# Fitting a nanobody to a YgiT-type zinc finger protein

The target is a bacterial YgiT-type zinc finger domain protein, and the site is a helix with a strand beside it. Its chemistry is mixed: leucine, isoleucine and valine lie among lysine, glutamate and arginine. A binder has to cover the nonpolar surface while leaving the charged groups with water or a suitable partner.

Target sequence: MQCPVCGGVMEAGKTSLTLERSMERIIVIKNVPALVCKQCGENFIDISVSKQVEKMVISAEKSGIKLGFLEFDQAA

Starting nanobody: QVQLVETGGGLVQPGGSLRLSCTASGFTISDLFMTWYRQAPGKQRELVAVIGPLSIYINYTDSVRGRFTISRDNTKNMVYLQMNSLKPEDTAVYYCNVEDSDSWGQGTQVTVSS

Here is the predicted structure of the unmutated complex.
Amino acid sequence: MQCPVCGGVMEAGKTSLTLERSMERIIVIKNVPALVCKQCGENFIDISVSKQVEKMVISAEKSGIKLGFLEFDQAA
Amino acid sequence: QVQLVETGGGLVQPGGSLRLSCTASGFTISDLFMTWYRQAPGKQRELVAVIGPLSIYINYTDSVRGRFTISRDNTKNMVYLQMNSLKPEDTAVYYCNVEDSDSWGQGTQVTVSS
């Protein structure tokens, strides 16, 4: 598969996502599955992964987390 | 008190554009997955688009992909549907809703006719 940005080789990998809901509400999700370009470093996240990311952030906020690190969890 | 109000519908020619707005009152949408549905006369209501609370998850039914864009403004408690390259088969009443809700507002009529 070729990177749509630079034409380089895409490989399965992991990325970290920083999600800022406000200046005081920042959550980083680590080890998110993605296709990562070896040449330019762009990453692309599948639709189902993106939905899980949204659910994880909302759940963490409802539990009172304002600033934090989460590990991506496919099973949730 | 709780309601979703759809606006922005109208009559347009094929190839035209419309921007629909959905205003939520009585509750906050910032933590909710929001949807647009449509229903043509005599047909079942069908999903058009879904957007997650962080605008990371966005998905469309195949017939509108590339032509319609869903977006949201959580600070205004609003959801939008930009509809470009409209076709006669897009004619329907369009509804905004919370994902998995079976409670529907009046919708906004979109008519695409030459």

All structures and binding outcomes here are computational estimates, and none has been measured. Residues are numbered sequentially along each chain, without an antibody numbering scheme. Each round makes a replacement in the parent, meaning the best design so far.

## The middle of the helix

Problem 1. State whether F33W is favourable or unfavourable for binding.

Solution. Strongly unfavourable, by prediction. The binder's Phe33, in CDR1, rests against target Lys51 and Lys55, whose long hydrocarbon stems can suit an aromatic ring. The tryptophan variant cannot be placed reliably on the target. Its larger double ring may not fit the space.

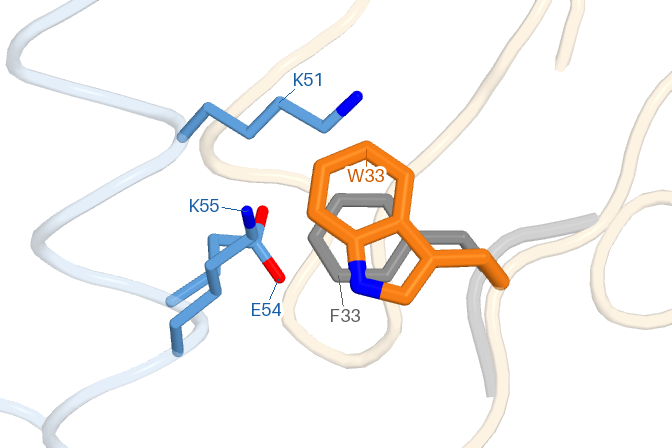
F33W overlaid on the parent's pose near target Lys51, Glu54 and Lys55, with the old side chain gray, the new one orange and target residues blue. Here and below, any dashes link polar atoms that lie close in one sampled model; some don't hold up in repeat predictions, and the text doesn't count them.

Problem 2. Does the E99N variant hold on to the target more tightly?

Solution. Seemingly not; its predicted grip loosens. The binder's Glu99, in CDR3, forms a salt bridge with target Lys51. Asparagine is shorter and uncharged, so it cannot supply that pairing, and the variant's position on the target becomes uncertain.

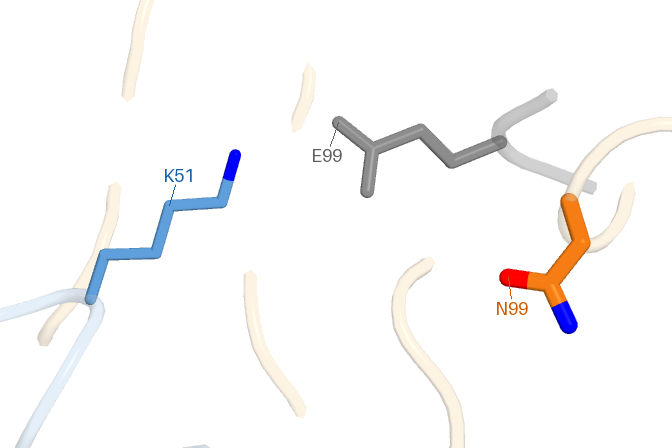
E99N beside target Lys51.

Problem 3. Does I56A favour binding or disfavour it?

Solution. The prediction disfavours it. The binder's Ile56, in CDR2, touches target Leu19, Ser50 and Glu54, with a backbone hydrogen bond to Glu54. No dependable arrangement emerges with alanine. It has the same backbone groups, so the likelier cost is lost nonpolar bulk between helix and strand.

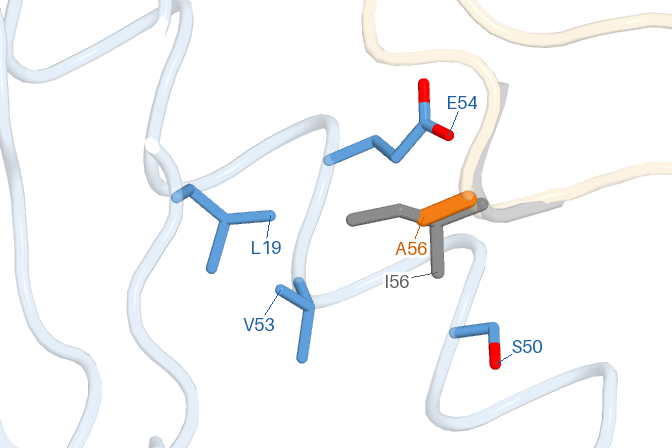
I56A with target Leu19, Ser50, Val53 and Glu54.

Problem 4. Is E99V favourable or unfavourable for binding?

Solution. Computed to be very unfavourable. Valine puts a short, branched hydrocarbon where the binder's glutamate meets target Lys51, and the modelled complex is unreliable. Like asparagine it lacks the charge, and it also offers no polar group, which may explain the larger decline.

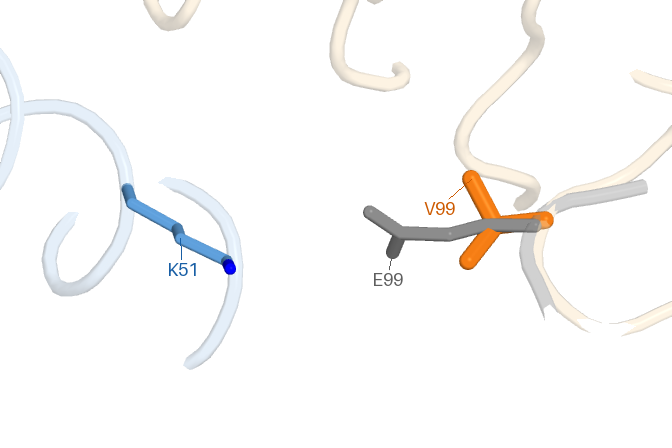
E99V beside target Lys51.

## CDR2 and its neighbouring ring

Problem 5. Does the L54D variant grip the target more tightly?

Solution. Seemingly not; its modelled grip is far looser. The binder's Leu54 lies against target Arg21, Glu54 and Val57, with a backbone hydrogen bond to Glu54. The aspartate variant finds no convincing placement. Although arginine could partner an acid, losing nonpolar contact and bringing negative charge near Glu54 probably outweigh that opportunity.

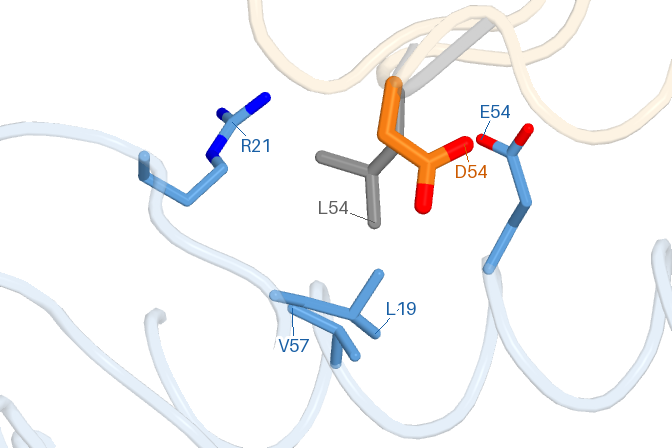
L54D overlaid on the parent's pose, with target Leu19, Arg21, Glu54 and Val57.

Problem 6. Does F33Y favour binding or disfavour it?

Solution. It is expected to disfavour it. Tyrosine adds only a hydroxyl to the binder ring that meets target Lys51 and Lys55, yet the binding geometry becomes uncertain. Together with the tryptophan result, this suggests little tolerance for extra size or polarity here.

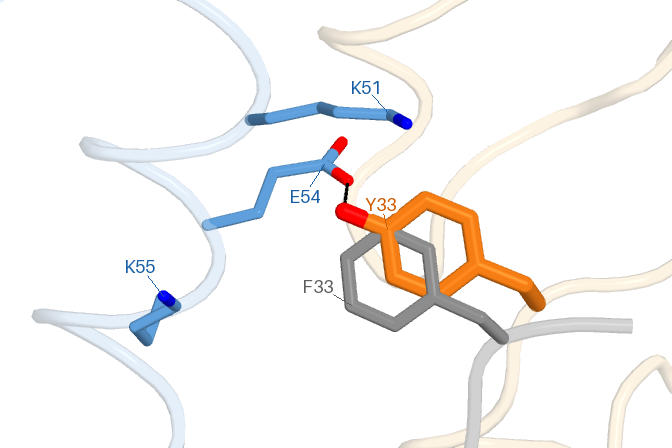
F33Y with target Lys51, Glu54 and Lys55.

Problem 7. State whether Y57L is favourable or unfavourable for binding.

Solution. Predicted to be highly unfavourable. The binder's Tyr57, in CDR2, spans target Ile47, Lys51 and Glu54, with a backbone hydrogen bond to Glu54. Leucine yields no trustworthy model of the complex. Being hydrophobic is apparently not enough; tyrosine's reach and flat face may be what suit this stretch of helix.

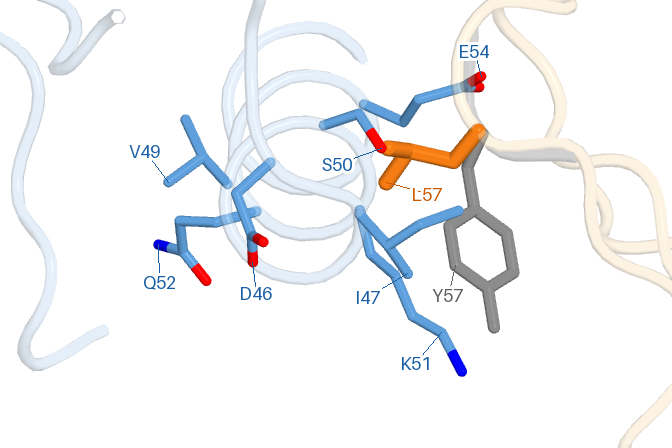
Y57L overlaid on the parent's pose, with target residues including Ile47, Ser50, Lys51 and Glu54.

Problem 8. Does the G52S variant hold the target more tightly?

Solution. Seemingly not; the computed grip weakens greatly. The binder's Gly52, in CDR2, only grazes target Glu54, and the serine variant cannot be positioned with confidence. So faint a contact does not explain the loss. Glycine may allow a backbone shape or close approach that a side chain obstructs.

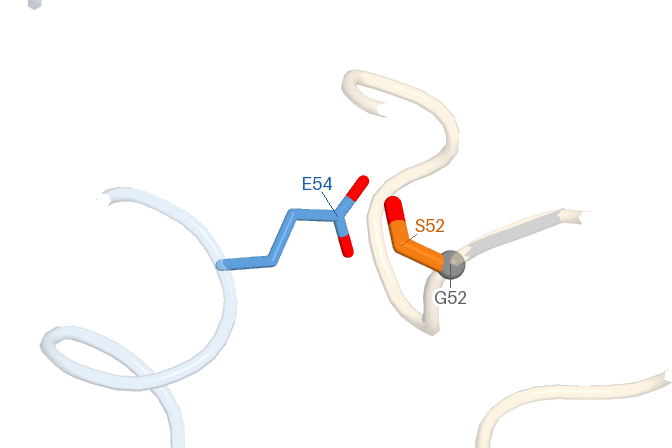
G52S overlaid on the parent's pose beside target Glu54.

## The two ends of the helix

Problem 9. Does D31T favour binding or disfavour it?

Solution. Neither, the prediction suggests. The binder's Asp31, in CDR1, touches target Ile58. Threonine keeps that contact and reaches target Lys62, while binder Leu54 also comes against Ile58. Extra contacts do not necessarily improve a design, and the parent is retained.

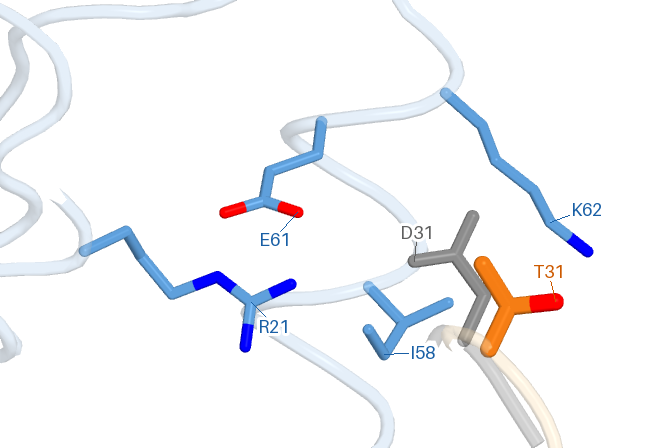
D31T with target Arg21, Ile58, Glu61 and Lys62.

Problem 10. Is E99W favourable or unfavourable for binding?

Solution. Unfavourable, as modelled. The binder's salt bridge to target Lys51 disappears, and the nanobody sits differently, with Trp99 against target Ile45, Asp46 and Ile47. This new surface apparently does not compensate. Every replacement tried at position 99 removes the negative charge and fares worse, pointing to the value of the ion pair.

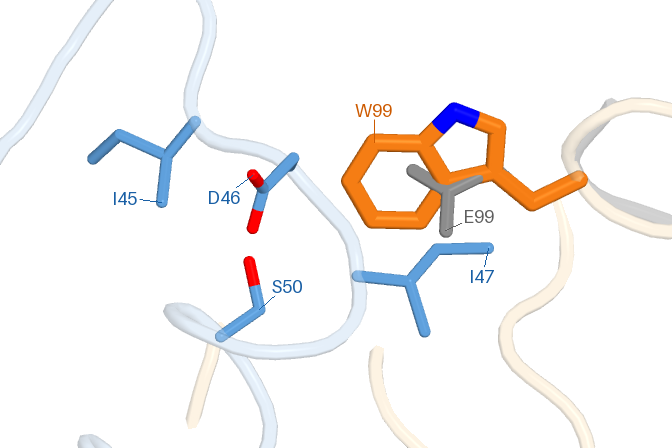
E99W with the parent overlaid on the new pose, near target Ile45, Asp46, Ile47 and Ser50.

## CDR2 between helix and strand

Problem 11. Does the I56L variant hold on to the target more tightly?

Solution. Seemingly yes; its predicted grip tightens. Binder position 56 keeps its contacts with target Ser50 and Glu54 and its backbone hydrogen bond, but trades Leu19 on the strand for Val53 on the helix. Leucine matches isoleucine in size while branching farther from the backbone. Given the alanine result, this spot seems to need nonpolar bulk, with leucine's shape fitting better. The I56L variant becomes the parent.

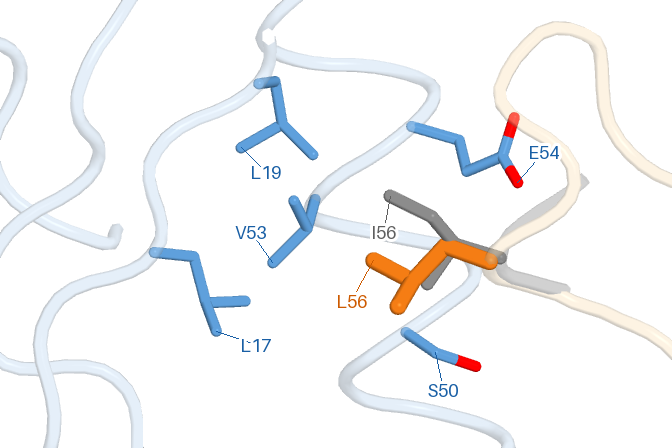
I56L with target Leu17, Leu19, Ser50, Val53 and Glu54.

Problem 12. Does L54F favour binding or disfavour it?

Solution. It is predicted to favour it. In the current parent, binder Leu54 touches target Leu19, Arg21, Glu54 and Val57. Phenylalanine keeps these and the backbone hydrogen bond to Glu54, and extends to Ile58. Elsewhere in the binder, Phe33 gains contact with that glutamate while Ser55 loses its backbone bond to it. The ring plausibly covers the nonpolar patch more fully. The parent now carries I56L + L54F.

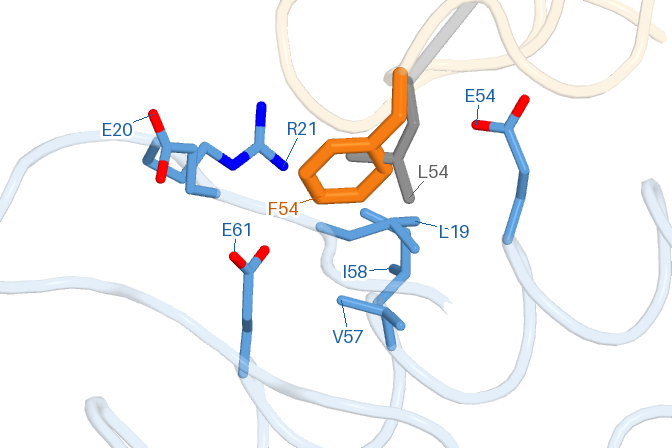
L54F with target residues including Leu19, Arg21, Glu54, Val57 and Ile58.

Problem 13. State whether Y57N is favourable or unfavourable for binding.

Solution. Expected to be strongly unfavourable. The binder's Tyr57 now touches target Ser50 as well as Ile47, Lys51 and Glu54. With asparagine, the predicted arrangement is no longer dependable. A small polar side chain and nonpolar leucine both fare badly, supporting the inference that the broad aromatic surface matters.

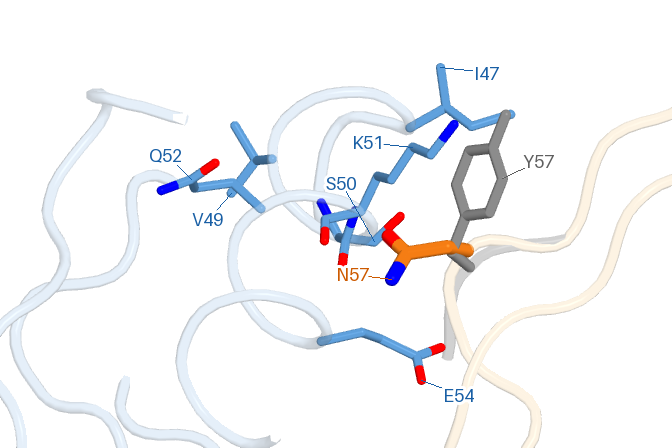
Y57N overlaid on the parent's pose, with target residues including Ile47, Ser50, Lys51 and Glu54.

Problem 14. Does the F54W variant grip the target more tightly?

Solution. Seemingly not; the predicted grip is much looser. Binder Trp54 still touches target Leu19, Arg21 and Val57 and adds Glu20 on the strand. It loses packing against Glu54 and Ile58 on the helix, although the backbone hydrogen bond survives. Binder Tyr57 also loses target Ser50. The larger ring seems to overfill the site and disturb the loop's seating, so phenylalanine stays.

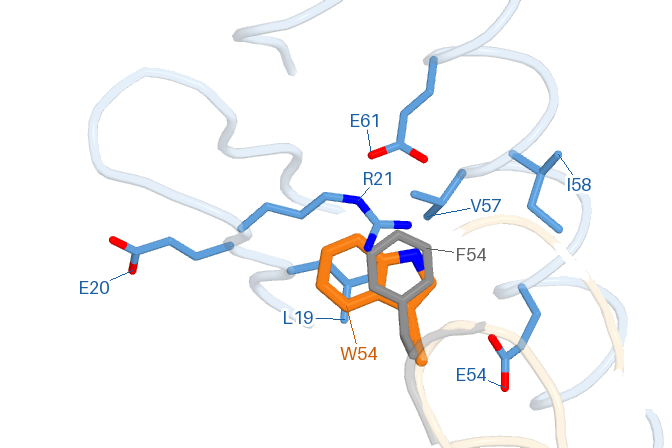
F54W with target residues including Leu19, Glu20, Arg21, Glu54, Val57 and Ile58.

## CDR1 beside the strand

Problem 15. Does S30A favour binding or disfavour it?

Solution. Neither, it seems; computed binding is about the same. The binder's Ser30 makes a backbone hydrogen bond to target Arg21, and alanine preserves it. The serine hydroxyl appears dispensable, but removing it brings no clear gain, and the parent stays.

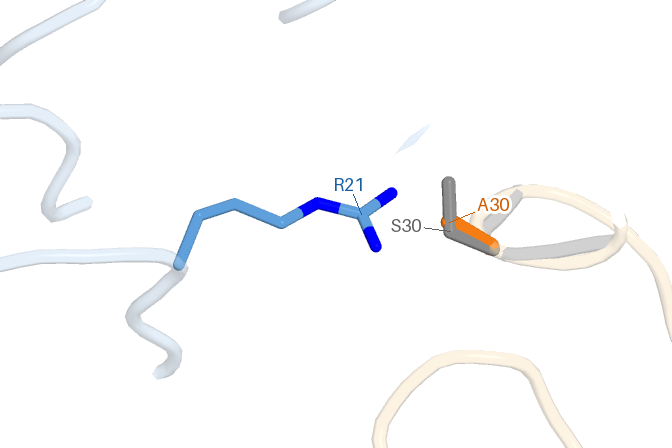
S30A beside target Arg21.

Problem 16. Is S30G favourable or unfavourable for binding?

Solution. Neither; it looks neutral in the prediction. Glycine removes the binder's side chain altogether, yet the bond to target Arg21 persists, as suits an interaction made through the main chain. Serine is retained.

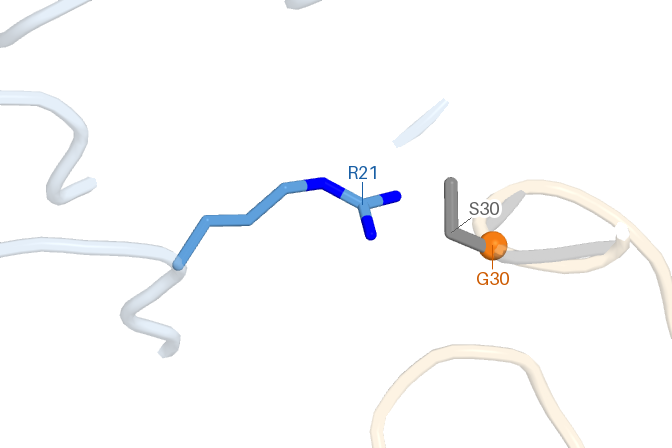
S30G beside target Arg21.

## What the target wants

The best design overall carries I56L + L54F. It is predicted to bind far better than the starting nanobody, with a confidently modelled interface.

Final nanobody: QVQLVETGGGLVQPGGSLRLSCTASGFTISDLFMTWYRQAPGKQRELVAVIGPFSLYINYTDSVRGRFTISRDNTKNMVYLQMNSLKPEDTAVYYCNVEDSDSWGQGTQVTVSS

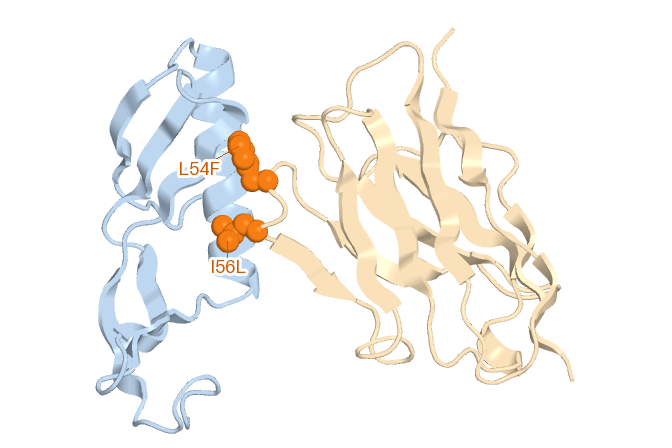
The whole final complex, with the target pale blue, the binder pale orange and side chains that differ from the start as orange spheres.

The predictions favour an interface centred on CDR2, whose positions 54, 56 and 57 make backbone hydrogen bonds to target Glu54. Their side chains need closely matched shapes: phenylalanine at 54 across target Leu19, Arg21, Val57 and Ile58, leucine at 56 against Ser50 and Val53, and tyrosine at 57 along Ile47 to Glu54. Binder Pro53 and Asn59 also touch the helix, but are untested.

Around this core, the models favour keeping binder Gly52, the plain ring of Phe33 against target Lys51 and Lys55, and the charge of Glu99 opposite Lys51. Binder positions 30 and 31 tolerate the small residues tried. The changes to avoid, by prediction, are enlarging the rings at 33 or 54, placing an acid at 54, shrinking 56 or 57, adding a side chain at 52, and giving up the salt bridge at 99.